The target is a DUF1795 domain-containing protein from Bacteroidota.

Target sequence: MKIHYYTIFITLCCYTASSENKPNMNMNTFEIPEAGIAFDLPKEWVLFGKTGKLEHGKVQYSYSHDHVQGEGRLINPSIIVTLDKSSWFKDEVHYLDDKLGFYTTMGDTIGPTYSPDDSKNPLTIKGAHFSIGTSGTEDHPYGQYLMLITFWNEKAGFHMEIQTSRVDLESKKAEYEALLASIRNM

Starting minibinder: NYLQLRELDSKLTSKEGNRSIYELTVRVVETGDVIIAEAVLIETDEGTKLTKTAIYDGEEYVYIFRFPR

This is the structural model for those sequences.
Amino acid sequence: MKIHYYTIFITLCCYTASSENKPNMNMNTFEIPEAGIAFDLPKEWVLFGKTGKLEHGKVQYSYSHDHVQGEGRLINPSIIVTLDKSSWFKDEVHYLDDKLGFYTTMGDTIGPTYSPDDSKNPLTIKGAHFSIGTSGTEDHPYGQYLMLITFWNEKAGFHMEIQTSRVDLESKKAEYEALLASIRNM
Amino acid sequence: NYLQLRELDSKLTSKEGNRSIYELTVRVVETGDVIIAEAVLIETDEGTKLTKTAIYDGEEYVYIFRFPR
């Protein structure tokens, strides 16, 4: 039997040399060069994995921060950015359906989904759909909550999954709103 | 060999002092398979250690998260 170990250290993994001036209260910028995309995360978030290569069809980036718990539940908030080779998909509708269909096939509830330019869509990057979903128990404050960002262009299919609890989302609402608004072309 | 796991649900099964054990329902991202994993949470004044363990296709995967306070 083989054992695969992965260890994540936040204190030793400061990805930006901290300037003494941090006007966004400990935000770091992360880049996804294969898609030409950048976004900002609070310093508590750490990149802990990158797997694959886009030229081979898919690459994934994984981020996390410290746990949230309550009422017998635990969540380790996570972000997974997936890039898919754009030529494997017919168009943006094909890509969106593929990404969202995975969740519903697995029993998650996905909806609503806001199209680009919808006033309820919190994203500032053009052409991206924003979706909300739940895994398992609906309306449970410590249950798993999904925010999904999906777009497709000639560079890549881009899909960001943010998984956290509703309690974490509400307690850090400004930070999550800043993250969503920060997704941008480089 | 990296196994990308996505949590679907969790359930506290044991709590003794600063040590908590959760049963995790997780999805293997690449395959969509849903499996049961374990999380052991240890909280101290210096920070937290969270160890997640999954067995998948005969292999054991151990993910150790350390978050200083």
């Amino acid at each position: 039997m083989k054992i695969h170990y992965y260890t994540i250290f936040i204190t030793l993994c400061c990805y930006t040399a901290s300037s003494e001036n941090k006007p966004n209260m400990n935000m770091n910028t992360f880049e996804i060069p294969e898609a030409g995309i950048a976004f900002d995360l609070p310093k508590e978030w750490v990149l802990f994995g990158k797997t694959g290569k886009l030229e081979h069809g898919k690459v994934q980036y994984s981020y996390s921060h410290d746990h949230v718990q309550g009422e017998g539940r635990l969540i380790n908030p996570s972000i997974i950015v997936t890039l898919d080779k754009s030529s494997w998909f017919k168009d943006e509708v094909h890509y969106l359906d593929d990404k969202l269909g995975f969740y519903t096939t697995m029993g998650d509830t996905i909806g609503p989904t806001y199209s680009p330019d919808d006033s309820k869509n919190p994203l500032t990057i053009k052409g991206a759909h924003f979706s909300i979903g739940t895994s398992g128990t609906e309306d449970h404050p410590y249950g798993q909550y999904l925010m999904l960002i999906t777009f497709w262009n000639e560079k890549a299919g881009f899909h960001m999954e943010i998984q956290t609890s509703r309690v974490d989302l509400e307690s850090k609402k400004a930070e999550y709103e800043a993250l969503l608004a920060s997704i941008r072309n480089m | 060999n990296y196994l990308q796991l996505r949590e679907l649900d969790s359930k506290l099964t044991s709590k003794e002092g600063n040590r908590s054990i959760y049963e995790l329902t997780v999805r293997v991202v690449e395959t969509g398979d849903v499996i049961i994993a374990e999380a052991v949470l240890i909280e101290t004044d210096e920070g937290t250690k969270l160890t997640k363990t999954a067995i998948y296709d005969g292999e054991e995967y151990v993910y150790i998260f350390r978050f200083p306070r």

All structures and binding effects here are computed, and would need experiments to confirm them.

Q: What does Gln4Ile/Glu7Gln/Arg66Pro do to the starting binder?

A: Predicted binding is greatly improved, and this becomes the working design. The binder's loop residue Gln4 only grazes the target, whereas Ile4 nestles against target Thr51, Gln60, Ser62 and Ile80, plausibly because a branched hydrocarbon fits there better than an amide. On the binder's first strand, the loosely engaged Glu7 gives way to a glutamine that hydrogen-bonds to the backbone of target Leu74, rests on Ile75 and bonds through its own backbone to Gln163. Pro66 gives up the arginine's contact with target Phe9. The pose also shifts, so no single substitution can take the credit.

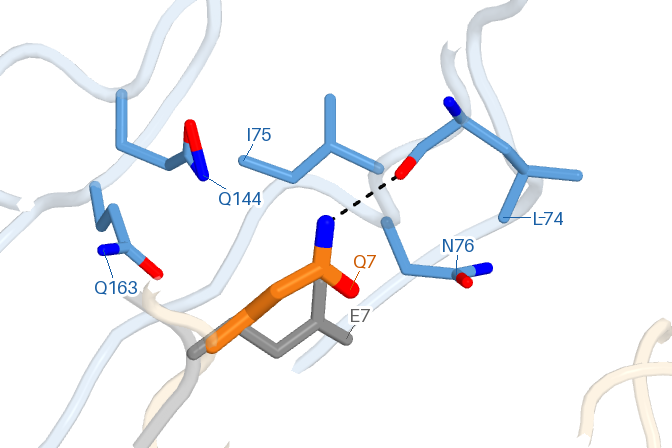
Glu7Gln near target Leu74, Ile75 and Gln163, with the old side chain gray, the new one orange and target residues blue. The close-ups each come from a single predicted structure, whose polar contacts are dashed; some don't hold up in repeat predictions, and the text doesn't count them.

Q: How does Asp9Gln/Lys11Ser/Leu41Ser fare?

A: It is predicted to bind much worse. Binder Asp9 forms a salt bridge with target Arg73 that neutral glutamine cannot keep, and the small Ser41 loses leucine's packing against target His67. Binder position 11 is marginal either way. Either loss could explain the result.

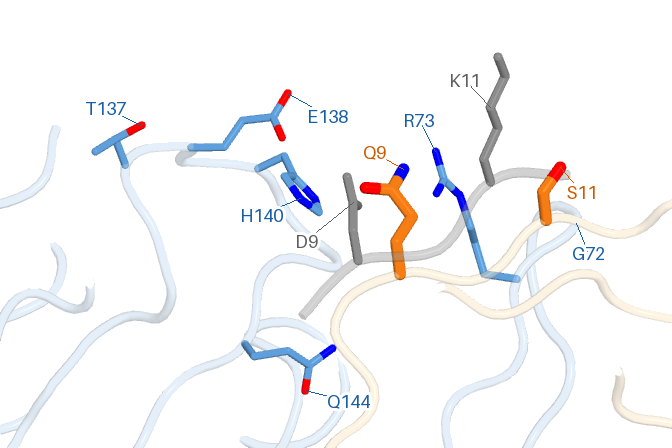
Asp9Gln and Lys11Ser near target Gly72 and Arg73.

Q: What about Leu12Tyr?

A: The calculation strongly disfavors it. Binder Leu12, on the first strand, lies against target Gly72 and shares a backbone hydrogen bond with it. Tyrosine keeps the contact but loses the bond, and binder Phe67 leaves target Val46 and Phe48. The bulkier ring may disturb how the binder sits.

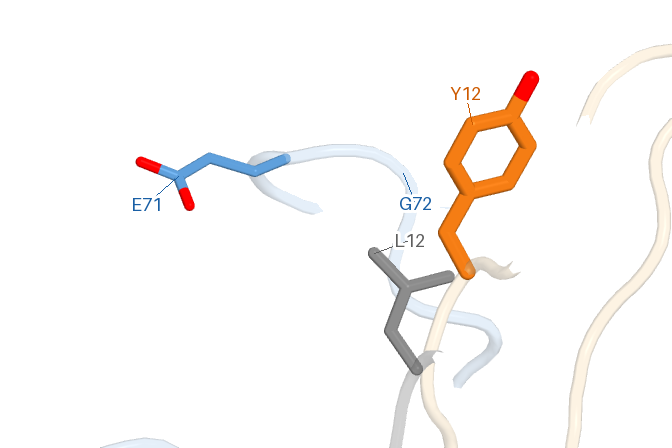
Leu12Tyr beside target Glu71 and Gly72.

Q: What happens with Lys52Ile?

A: Predicted binding is sharply reduced. From the binder's fourth strand, Lys52 hydrogen-bonds to target Asn76. Isoleucine is shorter, has no donor in its side chain and makes no lasting contact, which suggests that this spot needs a polar group with reach.

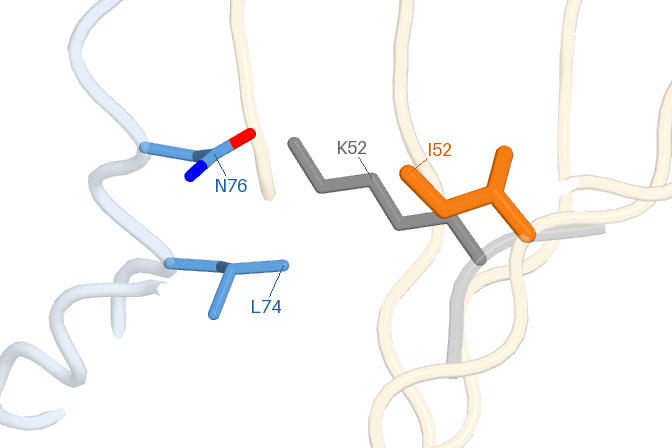
Lys52Ile near target Leu74 and Asn76.

Q: How does Gln7Leu/Lys11Arg compare with the working design?

A: The pair is computed to be very unfavorable. Binder Leu7 keeps the backbone bond to target Gln163, but its side chain cannot hydrogen-bond to Leu74, and it trades contact with Ile75 for Asn76. Binder Arg11, like lysine, only brushes target Gly72, so position 7 is the likelier cause.

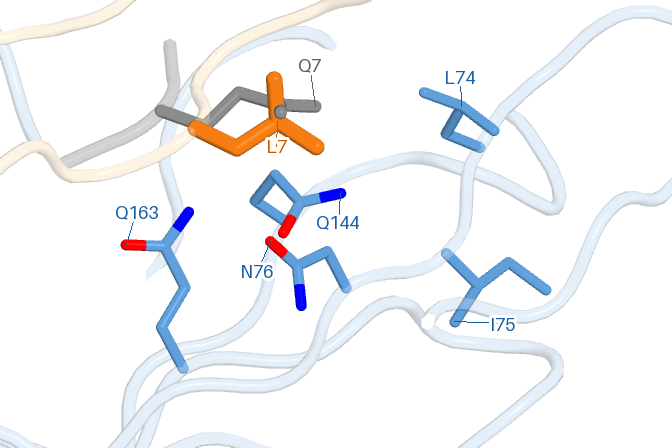
Gln7Leu among target Leu74, Ile75, Asn76 and Gln163.

Q: And Leu8Arg/Lys11Arg?

A: Predicted binding is essentially unchanged, and the working design stays. Binder residue 8 hydrogen-bonds to target Gln144 through its backbone, which arginine does just as leucine did. Binder position 11 remains on the fringe of the interface.

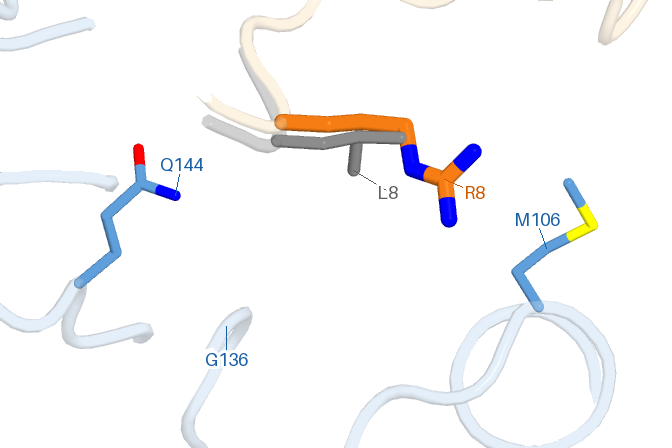
Leu8Arg near target Met106, Gly136 and Gln144.

Q: What is the effect of Tyr22His/Lys52Asn?

A: It is predicted to be very harmful. On the binder's second strand, Tyr22 covers target Gly72, Arg73 and Leu74, while the smaller histidine misses Gly72. Binder Asn52 is polar but seems too short to keep lysine's hydrogen bond to target Asn76. Both changes may contribute.

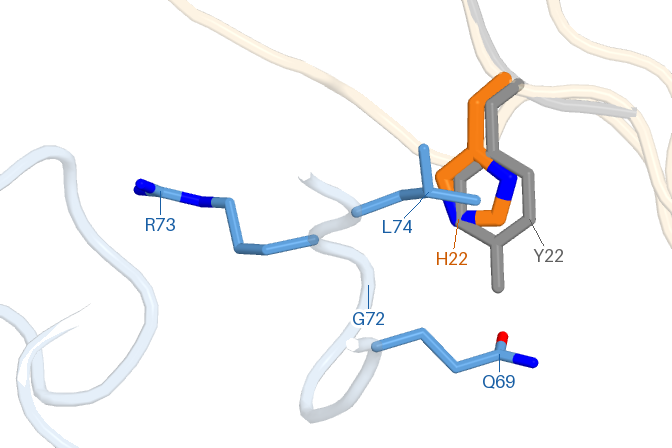
Tyr22His beside target Gly72, Arg73 and Leu74.

Q: What comes of Phe67His?

A: This variant is predicted to bind better and becomes the working design. In the binder's tail, both rings lie against target Val46 and Phe48, so the contacts do not explain the gain. Perhaps a more polar ring suits a partly exposed position.

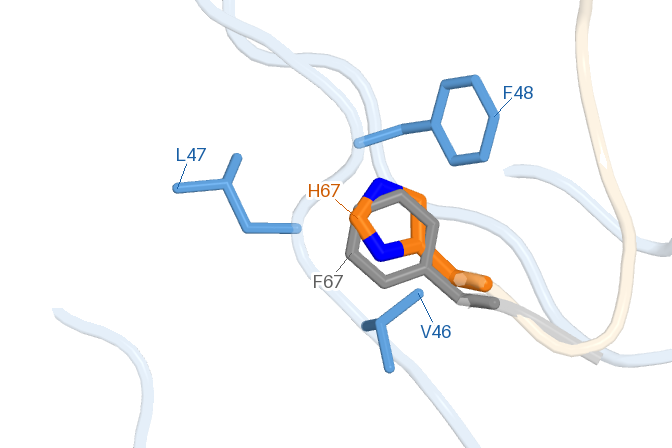
Phe67His next to target Val46 and Phe48.

Q: How does the binder respond to Ser20Lys?

A: Predicted binding is greatly reduced. Ser20, on the binder's second strand, has no stable contact with the target, and lysine reaches out to hydrogen-bond with target Gln69. However, binder Gln7 loses its packing on target Ile75, and binder Arg27 its bond to the backbone of target Met106. A new hydrogen bond may not pay for disruption elsewhere.

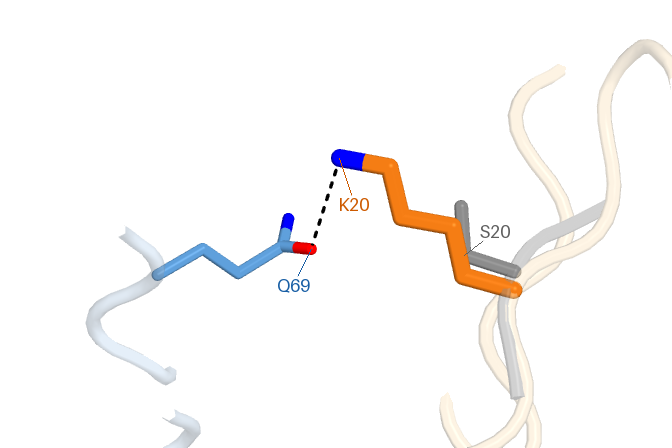
Ser20Lys near target Gln69.

Q: Where does Ile4Gln/Thr48Ser/Lys49Phe lead?

A: It is strongly disfavored by the calculation. Restoring glutamine at binder position 4 gives up the snug fit against target Thr51, Gln60, Ser62 and Ile80. Binder Ser48 loosens threonine's contact with target His67, and position 49 stays clear of the target. The pose shifts, and the binder's own His67 leaves target Val46 and Phe48. Losing Ile4 is a plausible cause, though it is not isolated.

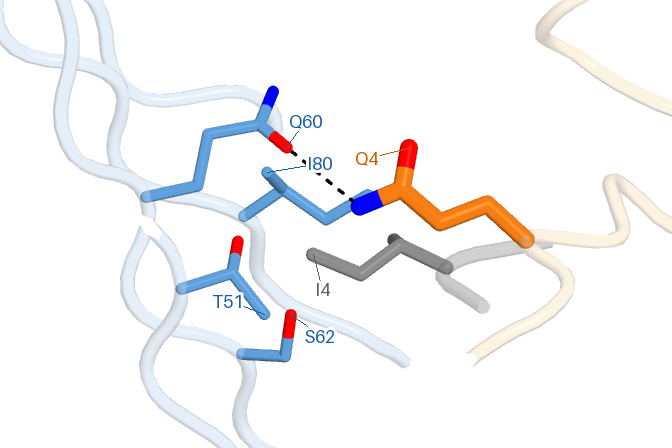
Ile4Gln near target Thr51, Gln60, Ser62 and Ile80.

Q: What does Gln7Leu do on its own?

A: It is predicted to bind far worse, and the calculation finds no reliable arrangement for the complex. New contacts therefore cannot be read, but leucine lacks the amide that links binder Gln7 to the backbone of target Leu74. Both variants carrying Leu7 fare badly, suggesting that this bond matters.

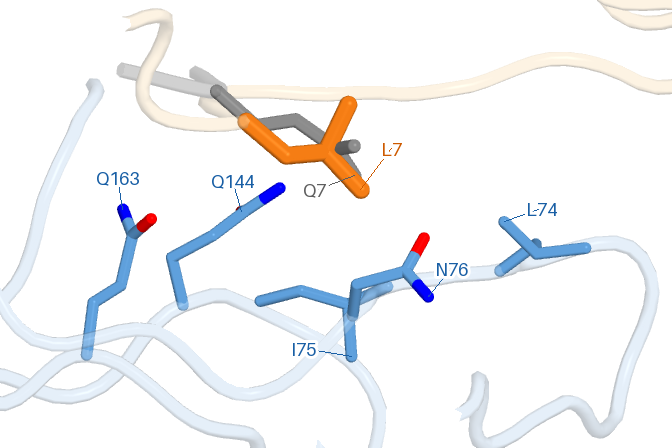
Gln7Leu, with the variant laid onto the earlier design's pose, near target Leu74, Ile75 and Gln163.

Q: What about Asn1Asp/Lys11Arg?

A: The pair is computed to be highly unfavorable. The binder's first residue has no steady hold on the target in either form, and position 11 still just skims target Gly72, so the contacts offer no explanation. Arg11 appeared in a neutral variant earlier, which casts some suspicion on the new negative charge.

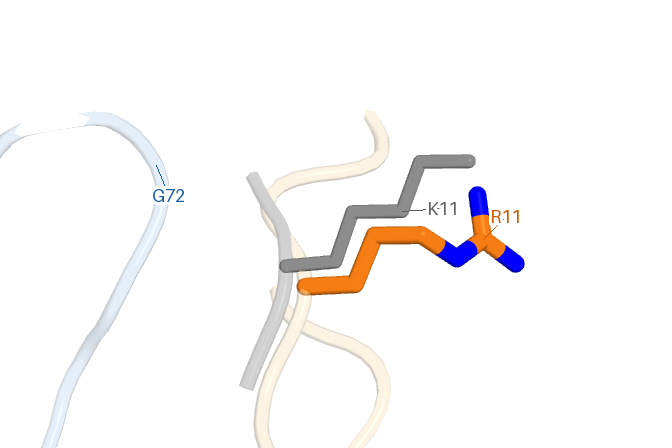
Lys11Arg beside target Gly72.

Q: How does Ile4Tyr/Tyr63Ser/Pro66Arg turn out?

A: Predicted binding is much reduced, with no dependable pose. Tyrosine may be too large for the space binder Ile4 fills, and serine removes the ring that binder Tyr63 sets against target Phe48. Binder Pro66, which only grazes target Asp66, returns to a more flexible arginine. Their separate effects are unknown.

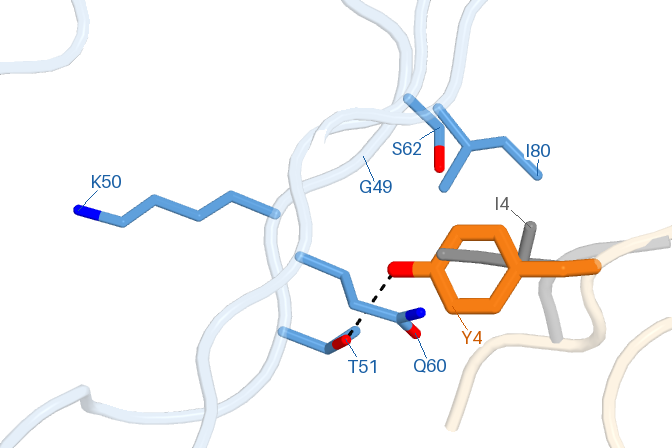
Ile4Tyr near target Thr51, Gln60, Ser62 and Ile80.

Q: What follows from Leu12Met/Leu24His/Tyr63Asn?

A: The combination is predicted to be very harmful, and again the binder's placement is uncertain. It replaces binder Leu12 at target Gly72, puts a polar ring where binder Leu24 lightly touches target Leu74, and removes binder Tyr63 from target Phe48. Lost nonpolar packing is a reasonable guess at the cause.

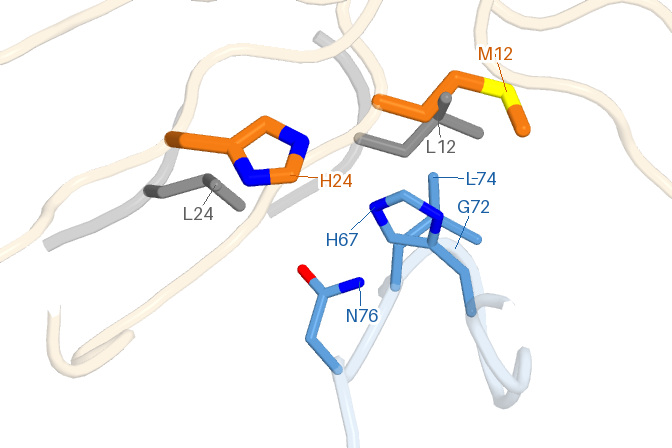
Leu12Met and Leu24His near target His67, Gly72 and Leu74.

Q: What is the result of Leu8Arg/Ile35Val?

A: This variant is predicted to bind worse. Leu8 has only a faint contact with target Gln144 in the current working design, while Arg8 adds a backbone bond to it and a salt bridge to target Asp108. Yet binder Arg27 loses its bond to target Met106. Position 35, on the binder's third strand, has no steady target contact, so any cost from valine would probably come through the binder's own fold.

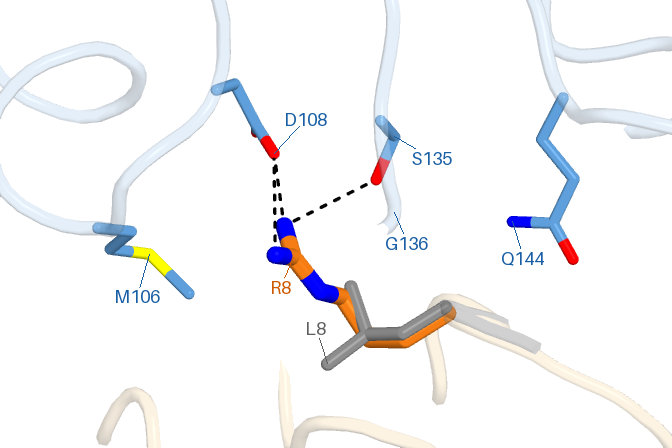
Leu8Arg near target Met106, Asp108 and Gln144.

Q: And Glu30Asp?

A: The calculation strongly disfavors it and yields no trustworthy pose. Glu30 sits in a binder loop without a lasting target contact, and aspartate keeps its charge while being one carbon shorter. The contacts do not account for the outcome.

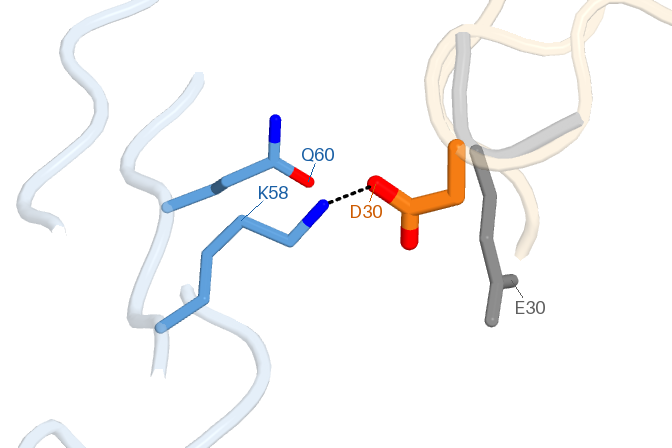
Glu30Asp with target Lys58 and Gln60.

Q: What does Leu8Arg/Thr48Ser do?

A: Predicted binding is improved, and the variant becomes the working design. Where Leu8 hardly engages the target, Arg8 hydrogen-bonds to the backbone of target Met106 and uses its own backbone to bond with Gly136 and Gln144. Binder Ser48 touches target His67 more lightly than threonine does. Elsewhere, binder Arg27 loses its Met106 bond but gains packing on target Phe102, and binder Glu43 bonds to target Gln69. Arg8 has now appeared in neutral, unfavorable and favorable variants, so the gain belongs to the pair.

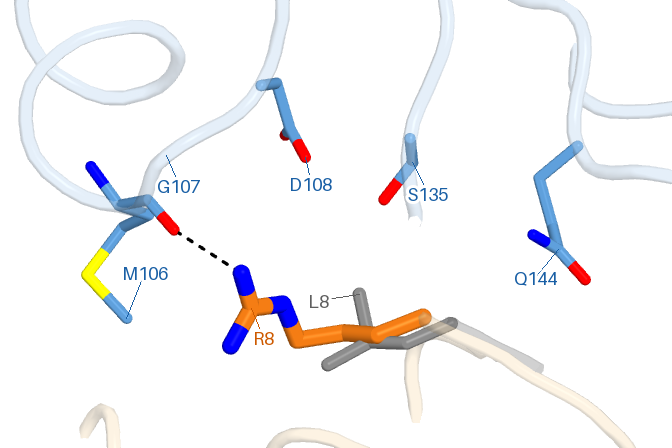
Leu8Arg near target Met106, Asp108 and Gln144.

That variant is the best overall. It carries Gln4Ile/Glu7Gln/Leu8Arg/Thr48Ser/Arg66Pro/Phe67His and is predicted to bind far better than the starting design, with a confidently modelled interface.

Final sequence: NYLILRQRDSKLTSKEGNRSIYELTVRVVETGDVIIAEAVLIETDEGSKLTKTAIYDGEEYVYIFPHPR

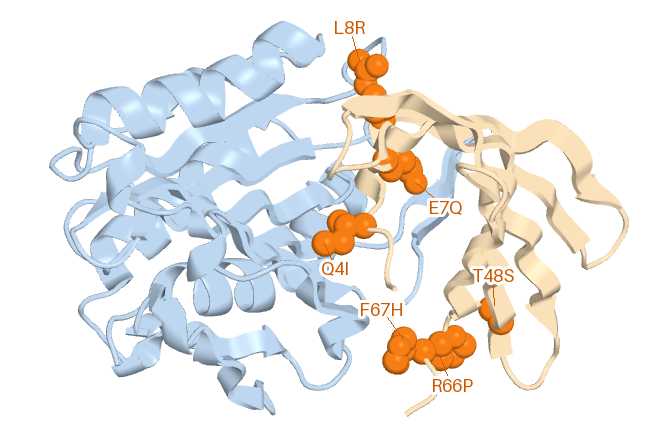
The final complex, with the target pale blue, the binder pale orange and side chains that differ from the start as orange spheres.

For this target, the predictions favor a binder whose first strand supplies a run of polar contacts. Binder Gln7 offers an amide to the backbone of target Leu74 and has the clearest support. Around it, binder Arg6 pairs with target Asp108 and Glu161, Asp9 with target Arg73, and Leu12 bonds backbone to backbone with target Gly72. Binder Arg8 is favored in the company of Ser48. Farther along, a long hydrogen-bond donor at binder position 52 appears to suit target Asn76.

The predictions also favor well-fitted packing around those bonds: a medium-sized branched side chain at binder position 4 against target Thr51 and Ile80, tyrosine at 22 over target Gly72 to Leu74, and rings at 63 and 67 against target Phe48, with histidine preferred to phenylalanine at 67. Support for positions 4, 9, 22 and 63 comes only from combined substitutions.

The calculations argue against leucine at binder position 7, tyrosine at 12, lysine at 20, aspartate at 30 and isoleucine at 52. They also suggest judging each new hydrogen bond or salt bridge by what happens across the rest of the interface.